Engineer: The surface this nanobody covers on its target, UniProt Q12XB4, is largely helical, with strands and loops alongside, and mixes charged and hydrophobic side chains.

The target sequence is: MLDFVGLGLFDEKDISLKGLEKIHNADKVYVEFYTSILMGTDLEKMEMLYKKKITVLSREDVEQHAEDWLVDAKDSNVVFLTGGDTMVSTTHVDLRLRAADMGIKTTLIHGASIASAICGLSGLQNYRFGKSVTIPHPYVSNRGVRVVSQTPYDTIKNNIEAGLHTAVFLDIDKDKGYMTVNQAMEILLEVEGKLGEGVMVDRLAVGIARAGSPSPVVKADYIEALRDYYLGGPLHIVVIPAELHFVEAEALVKLAGAPEGILENID

The starting binder is: EVQLVESGGGVVQPGGSLRLSCAASGFTVSSNYLYWYRQAAGIERELIASIYSYGSTNYVDSVKGRFTISRDNSENTMYLQMNSLRAEDTGLYYCARVKTYYDSSGYRKYYFDYWGQGTLVTVSS

The two are predicted to dock like this:
């Protein structure tokens, strides 16, 4: 039997009681760290709390050599751990299909996903979100030209025109680090300066830091002001609201410190 | 000791181009906020362009598409490329180093700690 167990948002304590029970009853426990990062923990803390040896699988182990470890689930209890929720923003449905082809039963033990957490933290309605996007770190080309992706700007524009909020993920790079909300606002304003379409002019944004931690930060302000707001340490995420319903605007003011003036523009 | 020295000003015809330089010493241009200001006669200084430590640039509307701020980290120098110059661009051009701090509300505040002496740009036919 193969149990997929979500680890939740932040640290080793975010696992569900059902997930922990599956680990305790497992003969083998595997984890992958390439689809997500749990900032509040590491392998040693997980093994200490869960009281189980955990084997780390690489992307290659999971995507190209899955049968080498899946075979164990024919006659034993195998647990596969993933940050957040097991199937959200992953390709791990392929593992379930391969397991089924091998006659292996699979289960899903859900964990909290960032996709739902941003809705609760901001007060924005989940069904009003459009296509998400990642802002990549700018780089300098071989010819010394600064390259900044236009795709995040275009995605936000299209969502706003459709009345949909945008979840904006922020790039992670070994050399350039964890992108901050401040850097993300700078990038969006730079692209606005090139395009001049007004998408980022007087545009509200929500910065979220350390979702799932004991002390998350949620701050809403206009993009130019949010560029200058200190959210503290990683991980950061941005939400760009479209047209707000009254309850959404009230939530941003009361829970995220948005300017009270946004309430005057709600019909 | 921190110094900023502007150069490259001069007289130019409308539609012409100039490149201003701001040579920095005593600090690294790549790790600081740097601004270009201009001052016409009888008018307060106007911010026209800025470059942030992360490399993002900003411009006032009157110069967008015509002026380009840049820096050369190996020369420790900031530049302002001015194209399609107009009579209203005439003035004294300053570079400034801007320092920041977070206030009690969590917002970044800006203040100028060093200015150059300025370089004069005259756009006339």
């Amino acid at each position: 039997m193969l149990d997929f167990v979500g680890l939740g948002l932040f640290d080793e304590k975010d696992i569900s009681l059902k997930g922990l029970e599956k680990i305790h009853n497992a003969d083998k426990v595997y984890v992958e760290f390439y689809t997500s990062i749990l900032m509040g923990t590491d392998l040693e803390k997980m093994e200490m709390l869960y009281k189980k040896k955990i084997t780390v699988l690489s992307r290659e182990d999971v995507e190209q050599h899955a049968e080498d470890w899946l075979v164990d689930a024919k006659d034993s209890n195998v647990v596969f751990l993933t940050g957040g929720d097991t199937m959200v923003s992953t390709t791990h449905v392929d593992l379930r299909l391969r397991a089924a082809d091998m006659g292996i039963k699979t289960t899903l033990i859900h964990g909290a996903s960032i996709a739902s957490a941003i809705c609760g933290l901001s007060g924005l309605q989940n069904y009003r979100f459009g296509k998400s996007v990642t802002i990549p770190h700018p780089y300098v080309s071989n010819r010394g030209v600064r390259v900044v992706s236009q795709t995040p700007y275009d995605t936000i524009k299209n969502n706003i025109e459709a009345g949909l909020h945008t979840a904006v993920f922020l790039d992670i790079d070994k050399d350039k680090g964890y992108m901050t909300v401040n850097q993300a606002m700078e990038i969006l304003l730079e692209v606005e300066g090139k395009l001049g379409e007004g998408v980022m002019v007087d545009r509200l944004a929500v910065g979220i830091a350390r979702a799932g931690s004991p002390s998350p930060v949620v701050k809403a302000d206009y993009i130019e002001a949010l560029r200058d707001y200190y959210l503290g340490g990683p991980l950061h995420i941005v939400v760009i609201p479209a047209e707000l319903h009254f309850v959404e605007a009230e939530a941003l003011v009361k829970l995220a410190g948005a300017p009270e003036g946004i309430l005057e523009n709600i019909d | 000791e921190v110094q900023l020295v502007e150069s490259g000003g001069g007289v130019v015809q409308p539609g012409g181009s100039l490149r201003l330089s701001c040579a920095a010493s005593g600090f690294t241009v790549s790790s600081n906020y740097l601004y270009w200001y201009r001052q016409a006669a009888g008018i307060e200084r106007e911010l026209i362009a800025s470059i942030y430590s992360y490399g993002s640039t900003n411009y006032v509307d009157s110069v967008k598409g015509r002026f380009t701020i840049s820096r050369d980290n190996s020369e420790n120098t900031m530049y302002l490329q001015m194209n399609s110059l107009r009579a209203e661009d005439t003035g004294l051009y300053y570079c400034a180093r801007v320092k920041t701090y977070y206030d009690s509300s969590g917002y970044r505040k800006y203040y100028f700690d060093y200015w150059g002496q300025g370089t004069l740009v005259t756009v006339s036919s």

With both chains numbered sequentially, not by an antibody scheme, how do they meet?

Analyst: All structures and binding changes here are computed predictions, not measurements. In the binder's CDR2 loop, Y52 lies against target E186 and hydrogen-bonds to R227, while binder Y54 and S56 bond to target H137 and E186, respectively. CDR3 covers the target from K219 to Y230. This design is our first reference.

Engineer: What does the binder mutant Y54->G/S105->Y do?

Analyst: Predicted binding is weaker, so the reference stands. Glycine removes a ring that bonds to target H137 and rests on P138, Q183 and I187, while tyrosine adds bulk where serine grazes target Y229. The mutant has no reliable pose, and either replacement could be responsible.

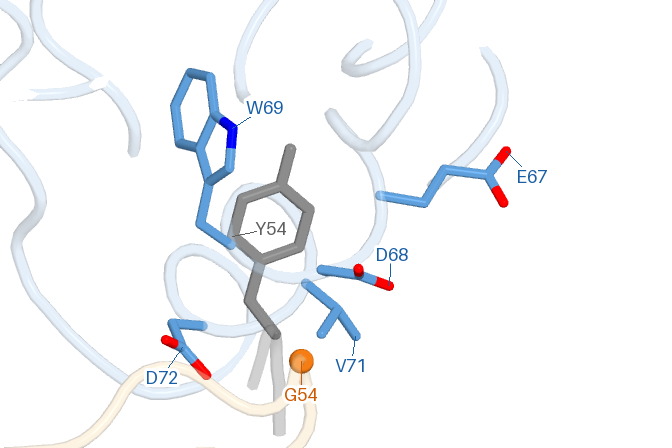
Y54->G near target E67, D68 and W69, with the old binder overlaid on the new pose, the old side chain gray, the new orange and target residues blue. Only one of the repeated predictions is pictured each time, with dashes for its possible hydrogen bonds; a bond that most other predictions lack is treated as absent in the text.

Engineer: And R108->H/Y110->M in CDR3?

Analyst: The modelled interface deteriorates, and neither is kept. Both original residues hold target D228, arginine through a salt bridge and backbone bond, tyrosine through a hydrogen bond. The new placement is uncertain, but mostly neutral histidine and nonpolar methionine probably suit a carboxylate less well.

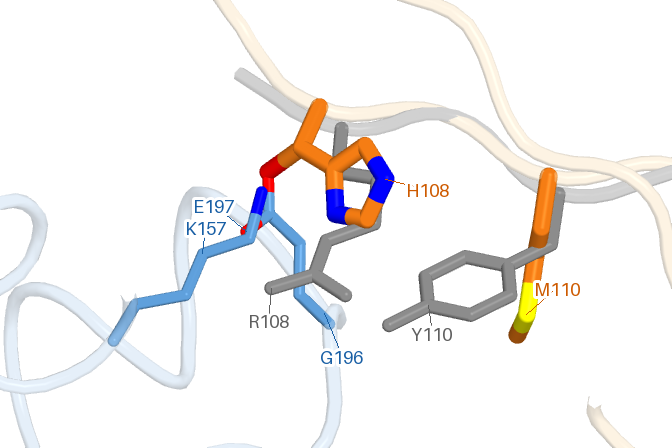
R108->H/Y110->M near target K157, G196 and E197, with the old binder overlaid on the new pose.

Engineer: What about Y54->G/T100->W?

Analyst: Predicted affinity is higher, making this the reference. G54 gives up the ring's contacts but bonds through its backbone to target R146. Binder Y33 takes over from S56 in bonding to target E186, S56 settles against target E190, and binder R108 loses its salt bridge. Neither residue at 100 touches the target steadily, so the source of the gain is unclear.

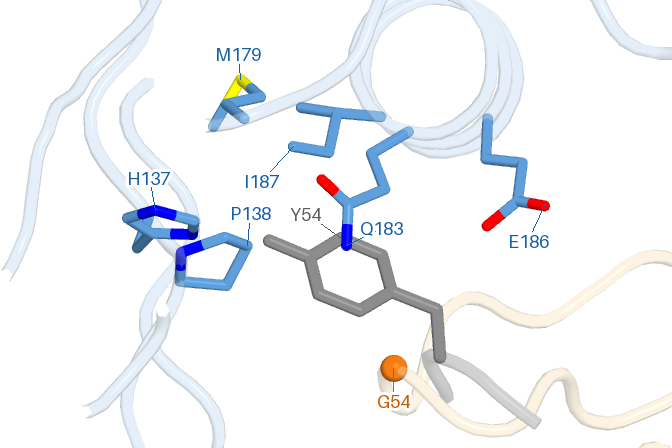
Y54->G with target H137, P138, Q183 and I187.

Engineer: How does Y52->W/W100->T fare?

Analyst: It brings a large predicted loss and is dropped. Y52's contacts with target E186 and R227 give way to an unreliable pose. Tryptophan is bulkier and lacks the hydroxyl, so it may fit poorly, though reverting position 100 could also matter.

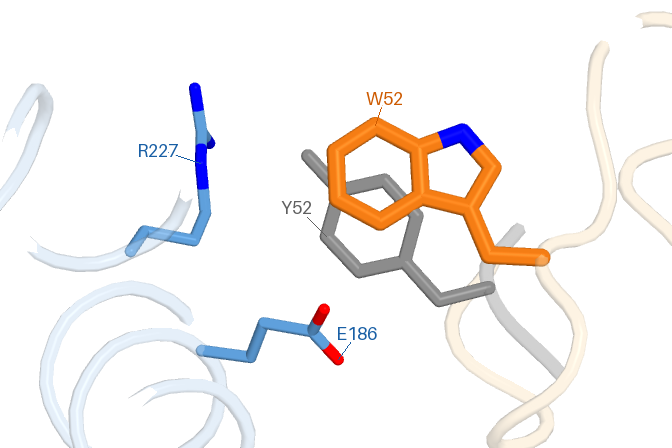
Y52->W with target E186 and R227.

Engineer: And K99->T/W100->T/Y110->R?

Analyst: Predicted binding is much weaker, so the reference stays. Of the original residues, only Y110 has a steady partner, target D228. Arginine could pair with that acid in principle, but no dependable pose emerges, and the three effects cannot be separated.

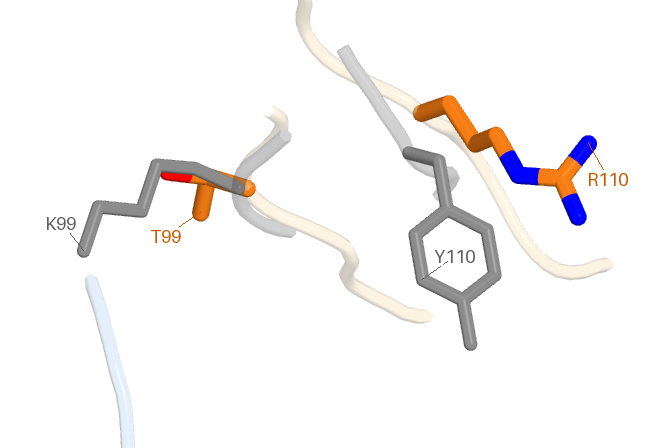
Y110->R/K99->T, with the old binder overlaid on the new pose.

Engineer: What comes of S50->Y/G54->Y in CDR2?

Analyst: Predicted affinity is about the same, and neither is adopted. Y54 regains target H137, P138, Q183 and I187, and Y50 just reaches target R227. Binder R108 recovers its salt bridge, but Y33 and Y52 lose hydrogen bonds, perhaps cancelling the benefit.

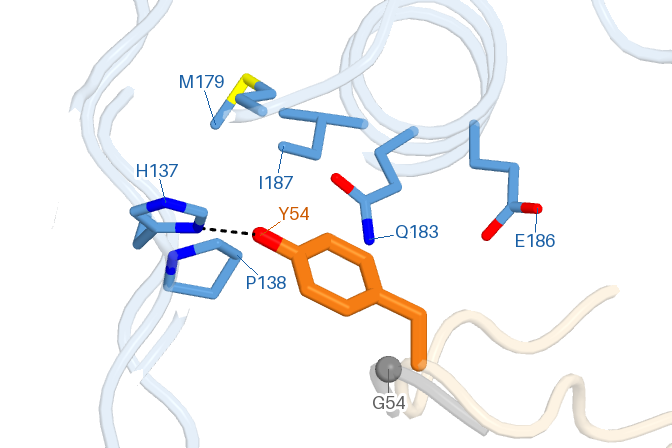
G54->Y with target H137, P138, Q183 and I187.

Engineer: And S50->Y/N58->F?

Analyst: The modelled interface improves, and both enter the reference. Where N58 only skims target R227, phenylalanine lies against target L189 and E190, plausibly covering the leucine and the glutamate's nonpolar stem. Binder Y50 brushes target R227 and Y52 now leans on it, although binder Y33 loses its bond to target E186. Neither replacement is tested alone.

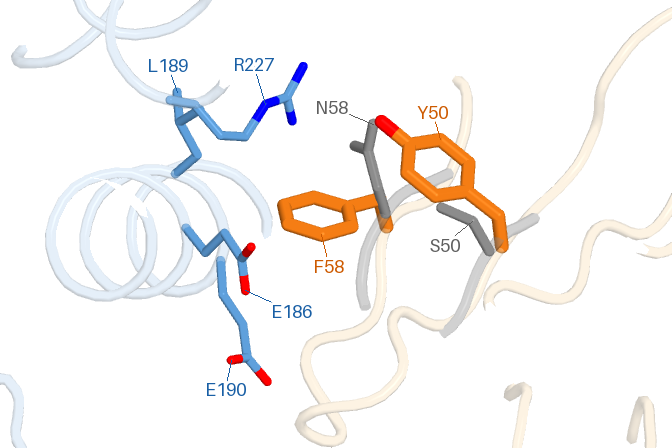
N58->F/S50->Y with target E186, L189, E190 and R227.

Engineer: What does G54->Y/T57->H give?

Analyst: Lower predicted affinity, so both are discarded. Y54 trades glycine's bond to target R146 for the patch around H137, while H57, like threonine, hardly reaches the target. Binder Y52 loses target R227, and S56 switches its bond from target E190 to E186. Those shifts may outweigh the restored ring.

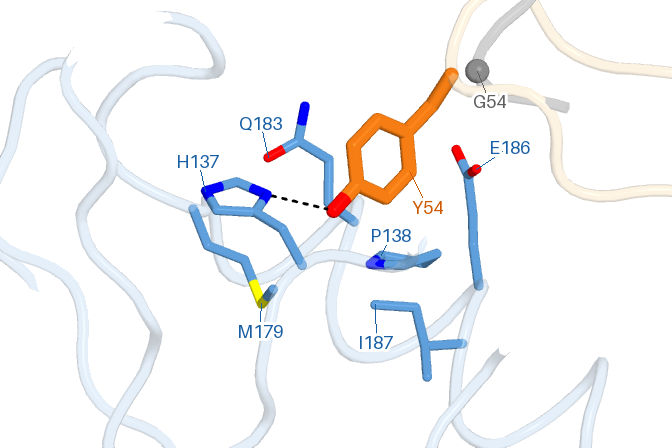
G54->Y beside target H137, P138, Q183 and I187.

Engineer: How about T57->H/K109->R?

Analyst: This is a predicted loss, leaving the reference in place. H57 only grazes target R146 and E190, and position 109 has no steady partner either way. The cost may be indirect, since binder Y52 loses its bond to target R227, and binder G54 and S56 lose theirs to target R146.

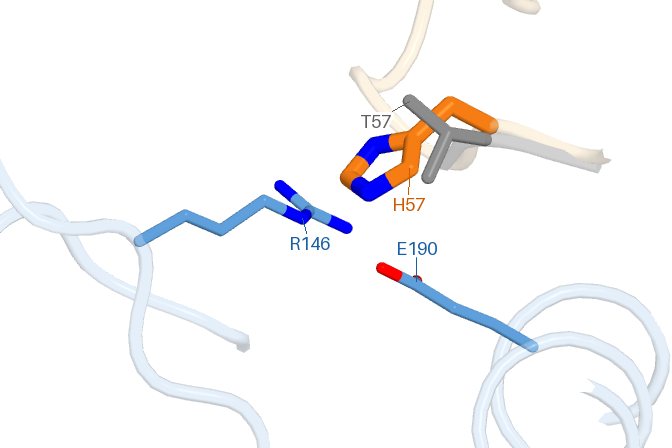
T57->H with target R146 and E190.

Engineer: And G54->Y/W100->Y/Y111->H?

Analyst: Predicted binding is stronger, and this becomes the reference. Y54 exchanges the backbone bond to target R146 for a bond to H137 and packing across H137, P138, Q183, E186 and I187. Binder S56 moves its bonding to target E186, and T57's backbone bonds to target E190, though binder Y52 loses its hydrogen bond. Positions 100 and 111 make no steady contact. Given the earlier mutants, Y54's value seems to depend on its company.

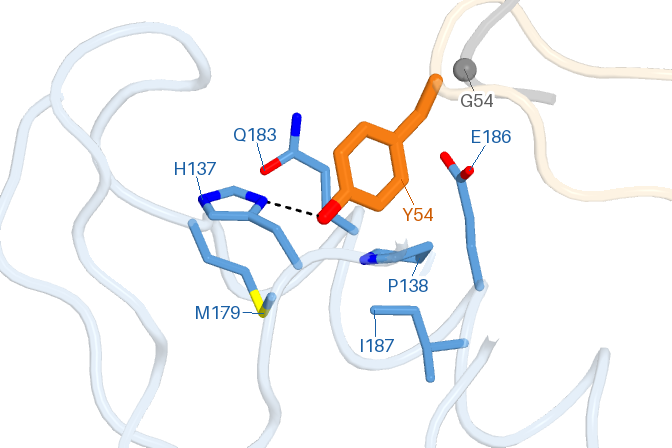
G54->Y with target H137, P138, Q183, E186 and I187.

Engineer: What about S31->D in CDR1?

Analyst: The modelled interface holds level, so serine stays. Neither side chain engages the target steadily, and a new bond from binder S56 to target R146 brings no evident benefit.

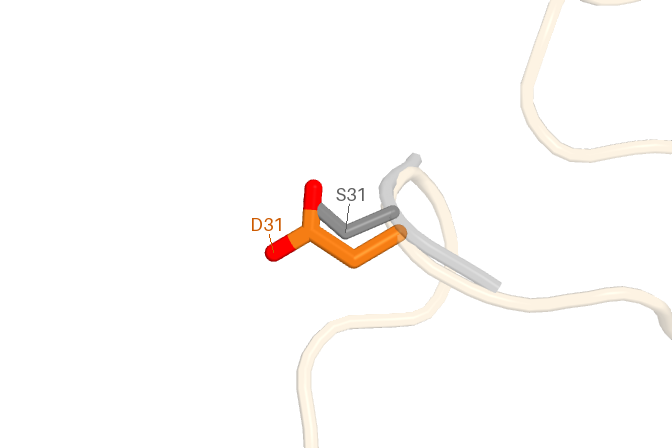
S31->D on the binder.

Engineer: And S56->T?

Analyst: Predicted affinity hardly moves, and it is not kept. Threonine preserves the bond to target E186 and, with its extra methyl, also meets I187 and E190. Binder Y50 gains a bond to target R227, but binder Y54, G55 and F58 give up contacts, suggesting an even trade.

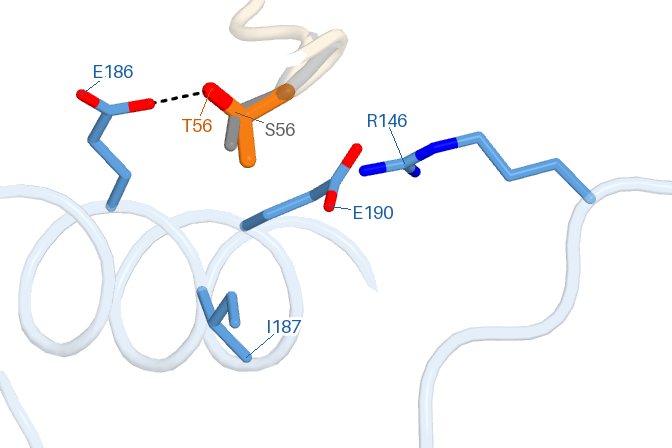
S56->T with target R146, E186, I187 and E190.

Engineer: What does T57->H do alone?

Analyst: Predicted binding is essentially unchanged, as is the reference. Threonine's hydrogen bonds to target E190 give way to glancing contact with R146 and E190. A new bond from binder S56 to target R146 may compensate.

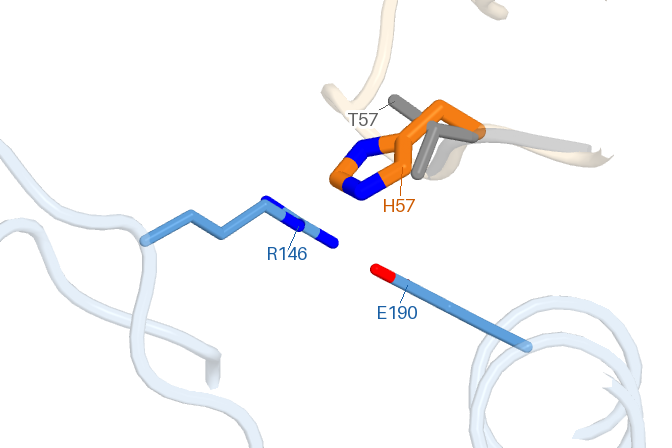
T57->H beside target R146 and E190.

Engineer: And Y52->N?

Analyst: The modelled interface deteriorates sharply, so tyrosine stays. Its ring rests on target E186 and R227, whereas the asparagine mutant cannot be placed with confidence. This replacement isolates position 52, and the likely explanation is that a short amide cannot fill the ring's space against those long side chains.

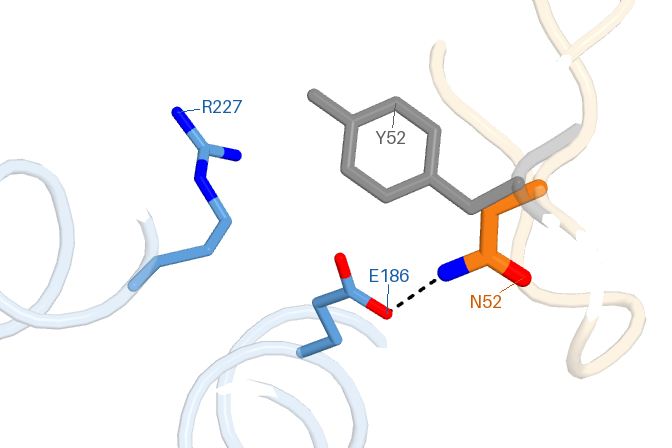
Y52->N with target E186 and R227.

Engineer: How does N32->Y/S56->T/K109->R fare?

Analyst: It gives a predicted gain, and all three carry forward. T56 again adds target I187 and E190 to its E186 contact, now without losses nearby. Positions 32 and 109 have no steady partners before or after. Since threonine alone is neutral, they may help indirectly, perhaps by shaping the loops.

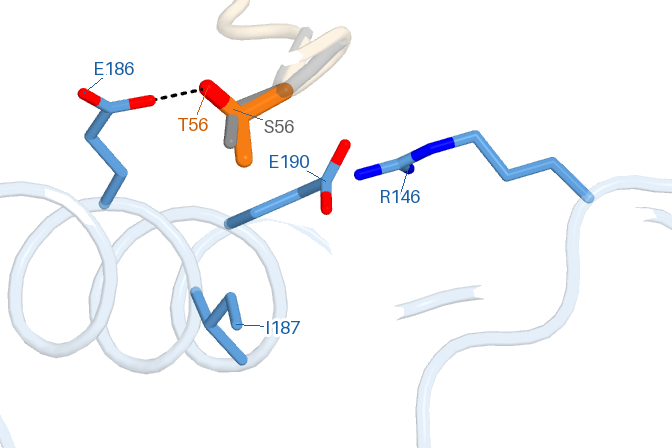
S56->T beside target R146, E186, I187 and E190.

Engineer: And Y50->E/T56->K/Y102->N/S105->T/G106->Y?

Analyst: Predicted affinity is far lower, and none is kept. In the reference, T56 bonds to target E186, Y102 and G106 hold target Y230, and Y50 and S105 skim target R227 and Y229. The mutant has no trustworthy pose. Losing a ring or crowding glycine's backbone bond could hurt, but no single cause is identifiable.

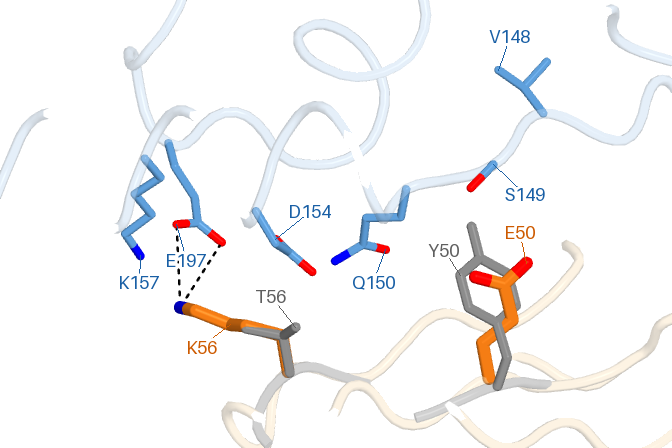
T56->K/Y50->E near target Q150, D154, K157 and E197, with the old binder overlaid on the new pose.

Engineer: What about S31->D/Y101->T/Y114->H?

Analyst: There is no appreciable predicted change, so the reference holds. That fits the lack of steady target contact at these positions, before or after.

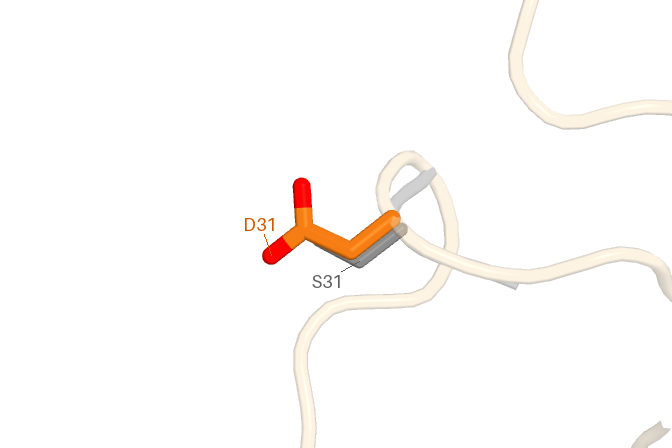
The binder's S31->D replacement in close-up.

Engineer: And S31->D/S53->T/T57->H/Y101->T/Y114->H?

Analyst: Predicted binding is slightly stronger, and all five are retained. H57 exchanges threonine's bonds to target E190 for light contact with R146 and E190, the others have no steady partners, and binder Y54 slips off target E186. The contacts do not explain this small gain.

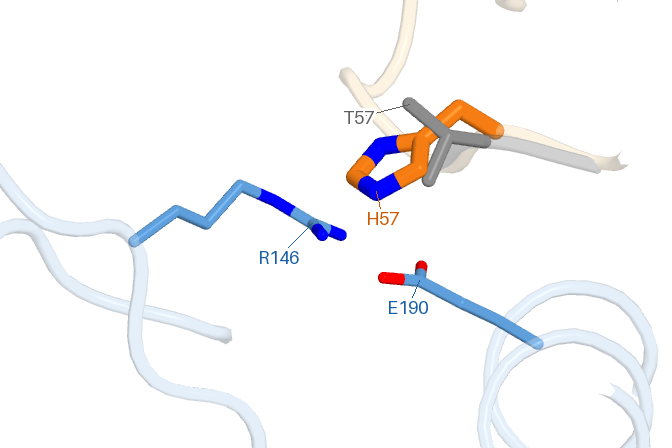
T57->H near target R146 and E190.

Engineer: Which design is best overall?

Analyst: That last mutant, with predicted binding far stronger than at the start and a confidently modelled interface. Its sequence is: EVQLVESGGGVVQPGGSLRLSCAASGFTVSDYYLYWYRQAAGIERELIAYIYTYGTHFYVDSVKGRFTISRDNSENTMYLQMNSLRAEDTGLYYCARVKYTYDSSGYRRYHFDHWGQGTLVTVSS

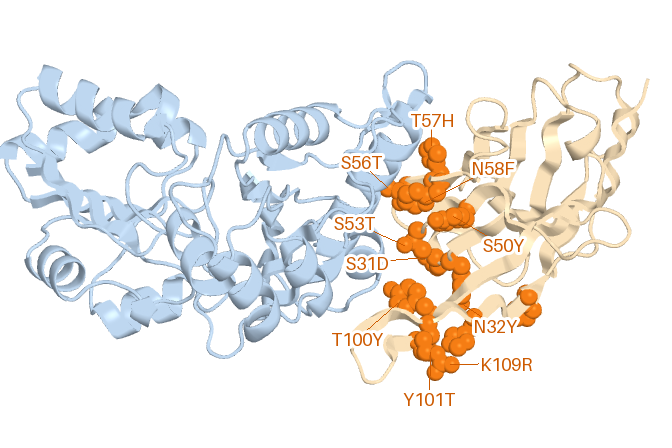
The whole final complex, with the target pale blue, the binder pale orange and side chains that differ from the start as orange spheres.

Engineer: What does this target want from a binder?

Analyst: The predictions favor an aromatic CDR2 over the target helix around E186. Binder Y52 against that glutamate has the clearest support. Beside it, they favor F58 on target L189 and E190, a small hydroxyl residue at 56 bonding to target E186 and, depending on context, Y54 reaching target H137 and P138.

In CDR3, the favored design keeps R108 and Y110 on target D228, and Y102's ring and G106's backbone on target Y230. Binder Y107 bonds to target K219 and D221, though it is never varied. The predictions argue against shrinking Y52 to asparagine and, from combined replacements only, against enlarging it or disturbing the partners of target D228 and Y230.